# Side-chain preferences of a minibinder against an Actinomycetes DUF4267 domain-containing protein

Target sequence: MATAPASNRPVSVYLLAGIRLVNGAAGLLAPDLLIRRFDPDRDPPSPAAIYAFRLFGIRTILLGLDLLTHSGERLRDDLRDGILIHGSDTATAATLGMHGHVPPRTAVMTTLISAVNTALSVSATASLANSSEDERT

Starting binder sequence: GKKQKLYLIVILVLQAATDAKVKKNPWLMRLTIEVTEKIIEEEDDPEIIEILEEIIEALEEELQ

Here is the predicted structure of the unmutated complex.
Amino acid sequence: MATAPASNRPVSVYLLAGIRLVNGAAGLLAPDLLIRRFDPDRDPPSPAAIYAFRLFGIRTILLGLDLLTHSGERLRDDLRDGILIHGSDTATAATLGMHGHVPPRTAVMTTLISAVNTALSVSATASLANSSEDERT
Amino acid sequence: GKKQKLYLIVILVLQAATDAKVKKNPWLMRLTIEVTEKIIEEEDDPEIIEILEEIIEALEEELQ
């Protein structure tokens, strides 16, 4: 075999990392764009909403960078954590939406985004398990 | 309305707090507490403040 690419991560890991980094950067650097997407009343952004989206942005960037910088067991742990994190986000958004605490548009979009991220986390975990099995045998 | 927008803030804080707990990252827990305290200073809705204070208390218990 000639040479393997410098990065051997599954496509699902790169997709998940990309989604995390794009959404995180938007939350940190352009919170007003995210606020407008979820704010049906189009009120001016409050400082509290800006702080909240920037907090979301920071944590999401860190989660994305973990997928690109960690390898081996740390990467597997990051992906398992992602199943729990995104699964919990999905449940929270759906529950708050069903109780009417958030706009239906927000509940649907947050639930779909986090469900896609959950599915990607599961797919990436399975891909790494297969890769590790092959290398060991 | 405006109440629904305030609950969006709660979702974002809860997501960050959940992430910090799952990752067991004390730096992110402290950052979430500090940012949430700033959010509480900007809000005057007692229901939202109560929820955010409960999130802070949960994170402080994890930091013990």

The site on the DUF4267 protein was largely helical. The first helix of the 64-residue binder ran from the target's His101 loop, across a nonpolar surface around Ala52, Phe53 and Phe56, and past Arg59 and Asp89 to an acidic cluster of Asp66, Asp78 and Asp81. The binder's second helix lay alongside, covering target residues from Pro47 to Leu62.

All structures and changes in binding described here were computed with a model, and none was measured. Each round made one swap in the working design, meaning the best design up to that point.

## The central helical surface

Round 1 made the swap Val22→Lys, at a binder position that rested against target Asp81, Leu84 and Ile85. The variant was a far poorer predicted binder than the start. It could not be placed reliably on the target, so its contacts offered no explanation. A long, charged side chain may have suited the leucine and isoleucine badly, despite the aspartate nearby.

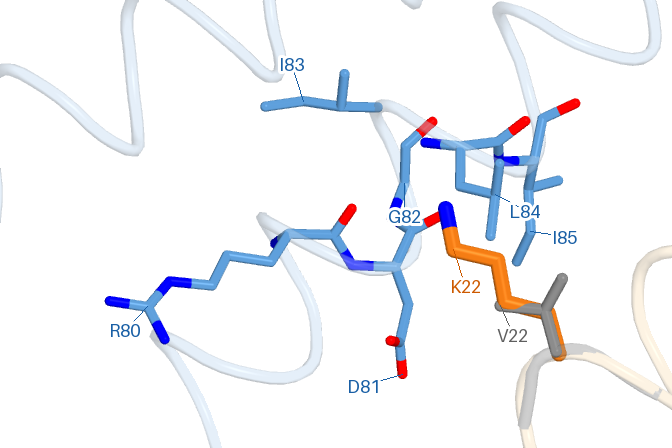
Val22→Lys laid onto the earlier design's pose near target Asp81, Leu84 and Ile85, with the old side chain gray, the new one orange and target residues blue. Throughout, dashed lines are the polar contacts of just the one model drawn; the discussion ignores those that don't recur across predictions.

In round 2, Thr32→Tyr enlarged a second-helix residue that only grazed target Leu55. This too gave a much poorer predicted binder, again with no dependable pose. One possibility is that the position had no room for an aromatic ring.

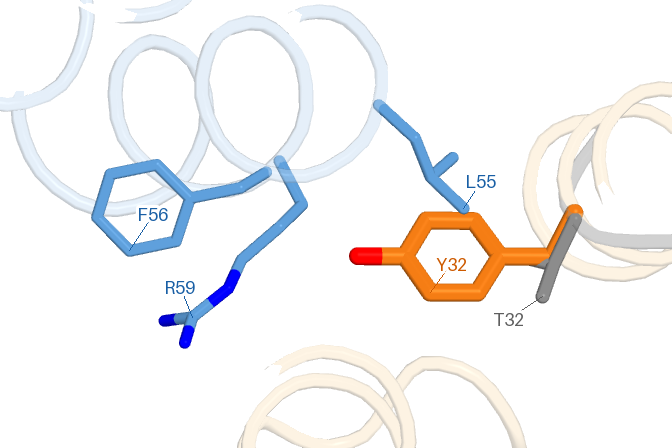
Thr32→Tyr laid onto the earlier design's pose, with target Leu55, Phe56 and Arg59.

Round 3 tested Ile11→Tyr on the first helix, where the isoleucine touched only target Leu96. The result was a far better predicted binder, and it became the working design. Tyrosine kept that contact, reached target Asp89, Thr92, Ala93 and Thr110, and formed a hydrogen bond to the Asp89 backbone. The ring probably filled space that isoleucine had left open, with the hydroxyl anchoring its far end. Elsewhere, binder Leu8, Asp19 and Trp27 gained contact with target Thr106, Leu63 and Ile58, respectively, while binder Gln15 gave up a hydrogen bond to target Arg59.

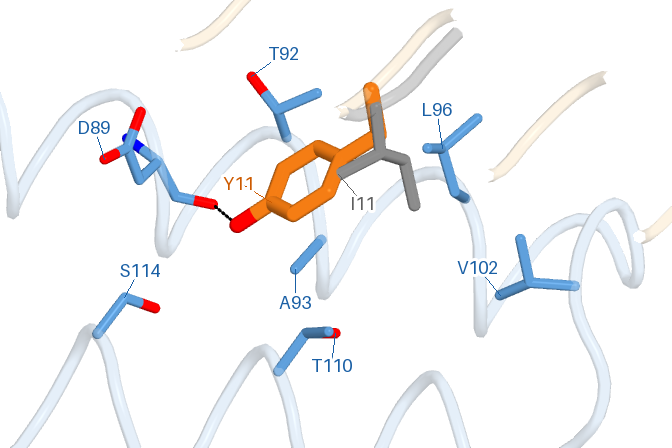
Ile11→Tyr among target Asp89, Thr92, Ala93, Leu96 and Thr110.

With Tyr11 carried forward, round 4 applied Leu28→Ile to a binder residue lying against target Arg59. The isoleucine variant was a poorer predicted binder and was set aside. Its side chain met target Leu62 in place of Arg59. Since the two isomers have the same size and similar hydrophobicity, shape was the likely cause, as branching near the backbone changes where a side chain can reach.

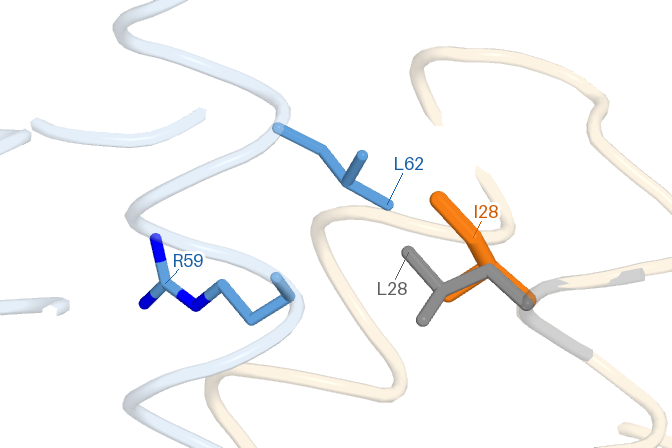
Leu28→Ile beside target Arg59 and Leu62.

Round 5 introduced Gln15→Arg. The binder's glutamine sat against target Arg59 and Asp89, hydrogen-bonding to the aspartate and making a backbone hydrogen bond with the arginine. A far poorer predicted binder resulted. The new side chain formed a salt bridge with target Asp89 and touched Phe56, but it also brought positive charge close to target Arg59, and binder Tyr11 lost its packing against Asp89. Repulsion and crowding may together have outweighed the salt bridge.

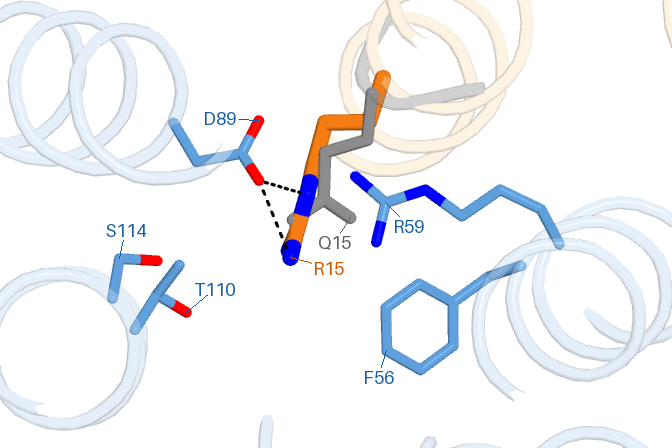
Gln15→Arg with target Phe56, Arg59 and Asp89.

## The His101 loop and the outer edges of the site

Round 6 moved to the binder's N-terminal end with Gln4→Tyr. The glutamine lay along target His101, Val102 and Pro103 and hydrogen-bonded to the backbone of Gly100. The swap made the design a much poorer predicted binder. Tyrosine left that loop for target Phe38 and Asp39, and binder Leu8, Tyr11 and Val22 each lost some packing. Losses so far along the helix suggested that the swap had shifted the whole pose.

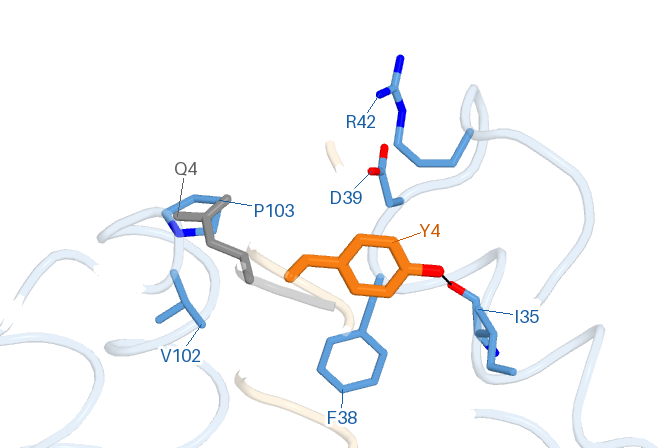
Gln4→Tyr with the old binder laid onto the new pose, near target Phe38, Asp39, Val102 and Pro103.

At the other end of that helix, round 7 tried Lys23→Gln, replacing a lysine that formed salt bridges with target Asp66, Asp78 and Asp81. This variant was a far poorer predicted binder, and its position on the target was uncertain. Although no new contacts could be assigned, a shorter, neutral amide would be expected to complement the acidic cluster much less well.

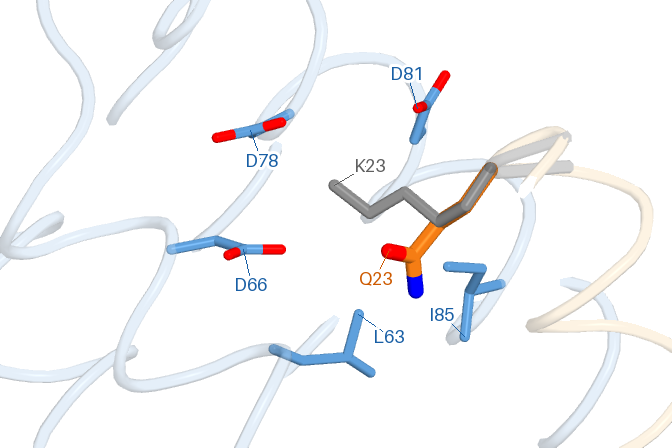
Lys23→Gln with target Asp66, Asp78 and Asp81.

In round 8, Tyr7→Thr removed a binder ring that leaned on target His101. The smaller residue gave a much poorer predicted binder. Threonine still touched the histidine, but packing was lost between binder Leu8 and target Thr106, and between binder Tyr11 and target Asp89. The broad aromatic face may have helped seat this part of the helix.

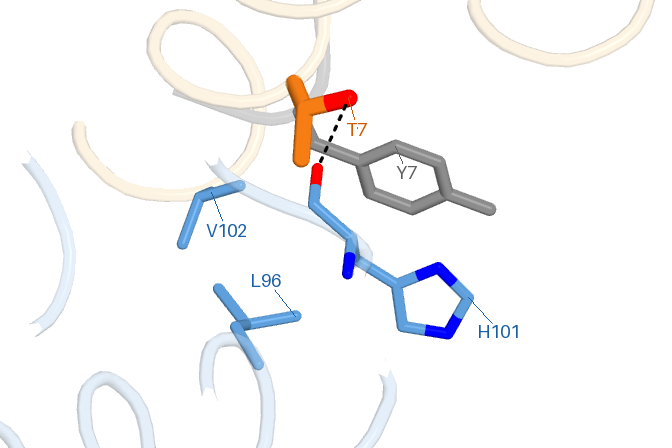
Tyr7→Thr near target Leu96, His101 and Val102.

Round 9 shortened a second-helix side chain through Ile39→Val, where isoleucine contacted target Ala48, Tyr51 and Ala52. The variant was a poorer predicted binder. Valine retained Ala48 and Tyr51 but no longer reached Ala52, and binder Leu8 and Val22 also lost some packing. Small alanines leave a shallow recess on a helix, which the extra carbon of isoleucine probably helped to fill.

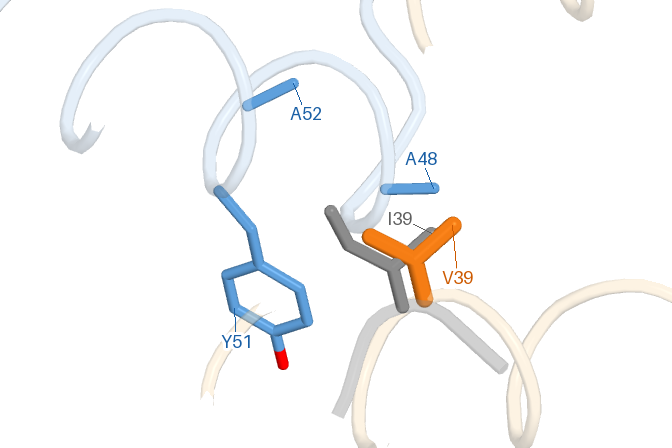
Ile39→Val against target Ala48, Tyr51 and Ala52.

Round 10 returned to the binder tyrosine resting on target His101, this time with Tyr7→Gln. It produced a far poorer predicted binder, leaving the working design unchanged. Glutamine kept the contact and even added a hydrogen bond to the histidine. However, binder Gln4 lost its hold on target Gly100 and Val102, and binder Lys5 lost its salt bridge to target Asp43. Together with the threonine variant, this suggested that the ring supported neighbouring contacts in a way that neither polar replacement could.

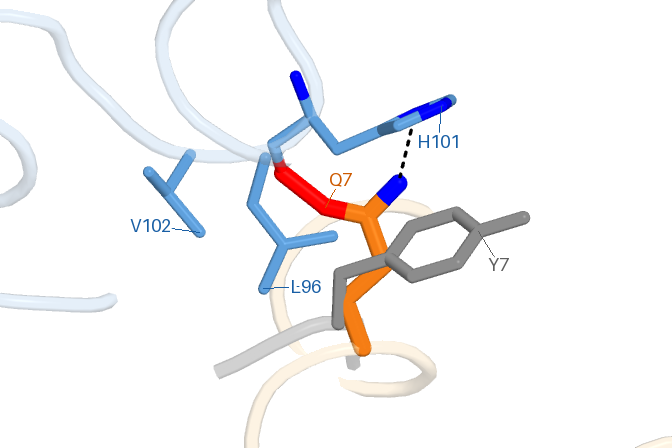
Tyr7→Gln near target Leu96, His101 and Val102.

## The surroundings of Arg59 and Asp89

Round 11 examined Asp19→Thr. The binder's aspartate formed a salt bridge with target Arg59 and also lay against Leu63 and Ile85. Threonine made a better predicted binder and joined Tyr11 in the working design. It kept the same neighbours without the salt bridge, and binder Ala16 gained contact with target Arg59. Burying a carboxylate beside nonpolar residues strips it of water, a cost that the ion pair may not have repaid. A small neutral residue bearing a methyl group plausibly suited this spot better.

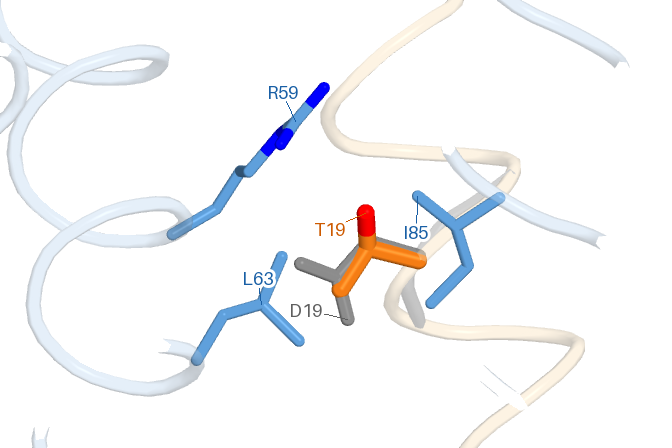
Asp19→Thr among target Arg59, Leu63 and Ile85.

In round 12, Leu31→Gln put a polar side chain where the binder's leucine met target Leu55 and Ile58. The variant was about as good a predicted binder as the working design, which retained leucine. Glutamine only brushed Leu55, while binder Lys23 picked up contact with target Leu63 and Ile85. Either the leucine's packing contributed little or the gains elsewhere offset its loss.

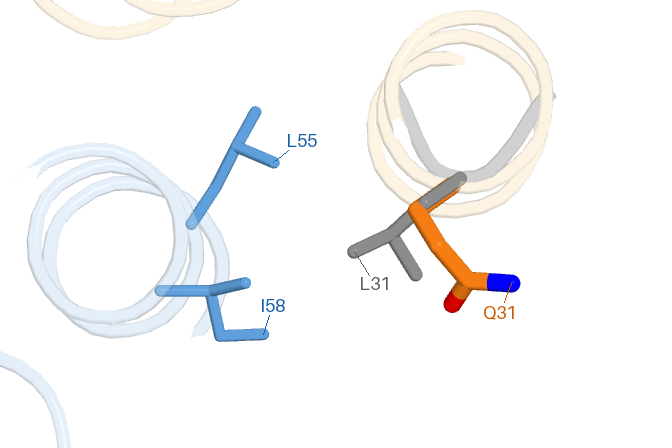
Leu31→Gln beside target Leu55 and Ile58.

Round 13 tested Gln15→Tyr. At this stage the glutamine touched target Phe56, Arg59 and Asp89, with a hydrogen bond to the aspartate. The outcome was a far poorer predicted binder. Tyrosine touched the same residues and bonded to the Asp89 backbone, while binder Tyr11 lost both its packing and its bond there and turned to target Thr110. The two rings apparently competed for one site. Arginine at binder position 15 had also disturbed Tyr11, consistent with limited room for a larger residue.

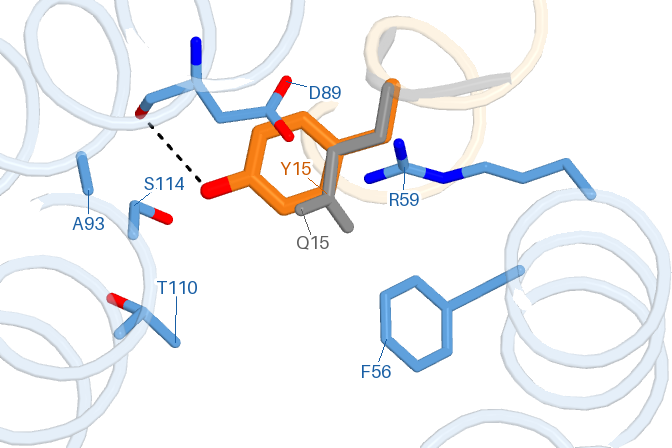
Gln15→Tyr with target Phe56, Arg59, Asp89 and Thr110.

Round 14 restored a starting residue with Tyr11→Ile. The tyrosine had been bonded to the backbone of target Asp89 and nestled among that residue, Thr92, Ala93, Leu96 and Thr110. The reversion was a poorer predicted binder, so tyrosine stayed. Isoleucine again reached only target Leu96, and binder Gln15 lost packing and traded its hydrogen bond with target Asp89 for one with Arg59. This supported the view that the ring both filled space and helped position its neighbour.

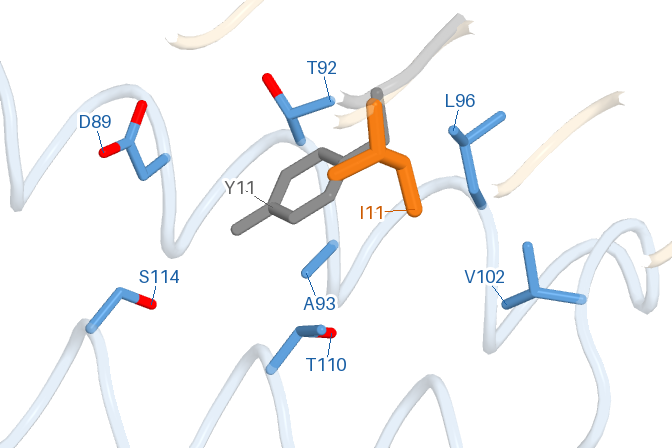
Tyr11→Ile among target Asp89, Thr92, Ala93, Leu96 and Thr110.

In round 15, Thr19→Tyr enlarged the binder residue sitting among target Arg59, Leu63 and Ile85. This was a much poorer predicted binder than the working design. Tyrosine kept those contacts, added target Leu62 and hydrogen-bonded to Asp66. At the same time, binder Trp27 lost contact with target Ile58 and Leu62, and binder Leu28 with target Arg59. The ring seemed to have won its contacts by displacing the second helix's side chains.

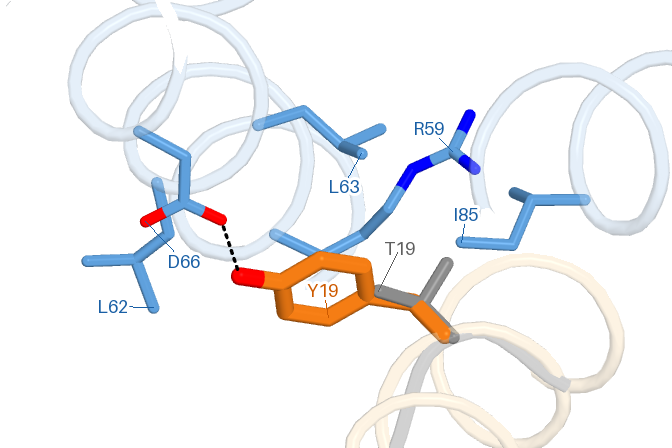
Thr19→Tyr with target Arg59, Leu62, Leu63, Asp66 and Ile85.

## The rim at Pro47

Round 16 made the swap Glu42→Asp at the end of the binder's second helix, where glutamate touched target Pro47. The variant was neither a clearly better nor a clearly poorer predicted binder, and glutamate was kept. Aspartate made only glancing contact with target Pro47, Ala48 and Tyr51, suggesting that side-chain length mattered little at this rim.

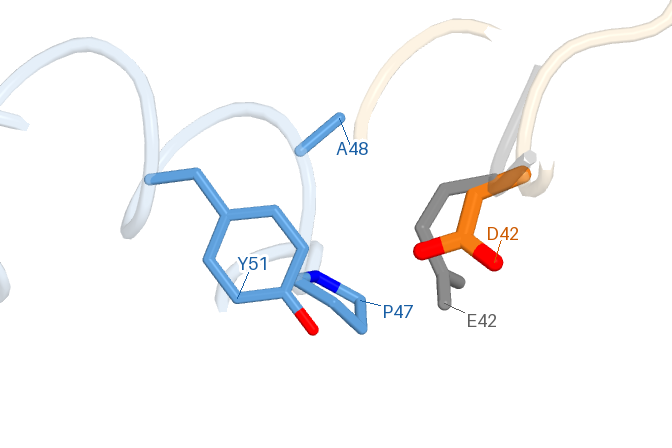
Glu42→Asp near target Pro47, Ala48 and Tyr51.

## The interface as a whole

The best design of the series carried Ile11→Tyr and Asp19→Thr. It was a far better predicted binder than the start, and its interface was modelled with confidence.

Final binder sequence: GKKQKLYLIVYLVLQAATTAKVKKNPWLMRLTIEVTEKIIEEEDDPEIIEILEEIIEALEEELQ

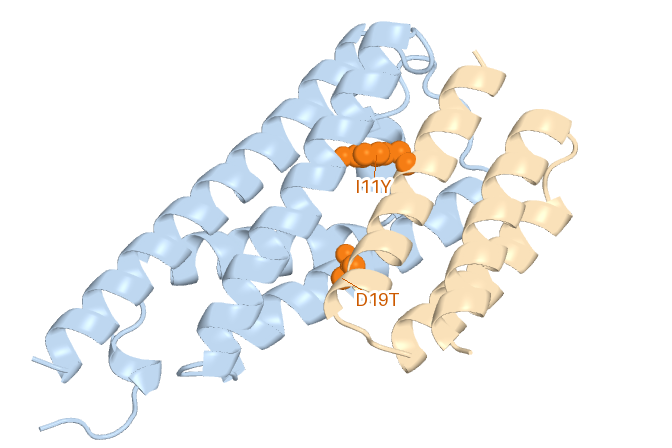
The whole final complex, with the target pale blue, the binder pale orange and the changed side chains, Tyr11 and Thr19, as orange spheres.

The predictions favored a first helix held at both ends and closely fitted in the middle. Binder Gln4 and an aromatic residue at position 7 suited the target's His101 loop, while a positive charge at position 23 suited its acidic cluster. Between them, the preferred binder residues were tyrosine at 11, reaching the target's Asp89 backbone, glutamine at 15, a small neutral residue at 19 and compact, nonpolar valine at 22. Binder Leu8, Ile9 and Leu12 covered the nonpolar surface around target Phe53, but were not varied. On the second helix, the predictions favored leucine over isoleucine at 28 and isoleucine over valine at 39, whereas positions 31 and 42 each tolerated the swap tried.

The predictions argued against bulky rings at binder positions 4, 15, 19 and 32, added positive charge at 15 or 22, and removal of the charge at 23. They favored side chains that filled open space while leaving their neighbours largely in place, since a new hydrogen bond or salt bridge repeatedly failed to make up for contacts lost elsewhere.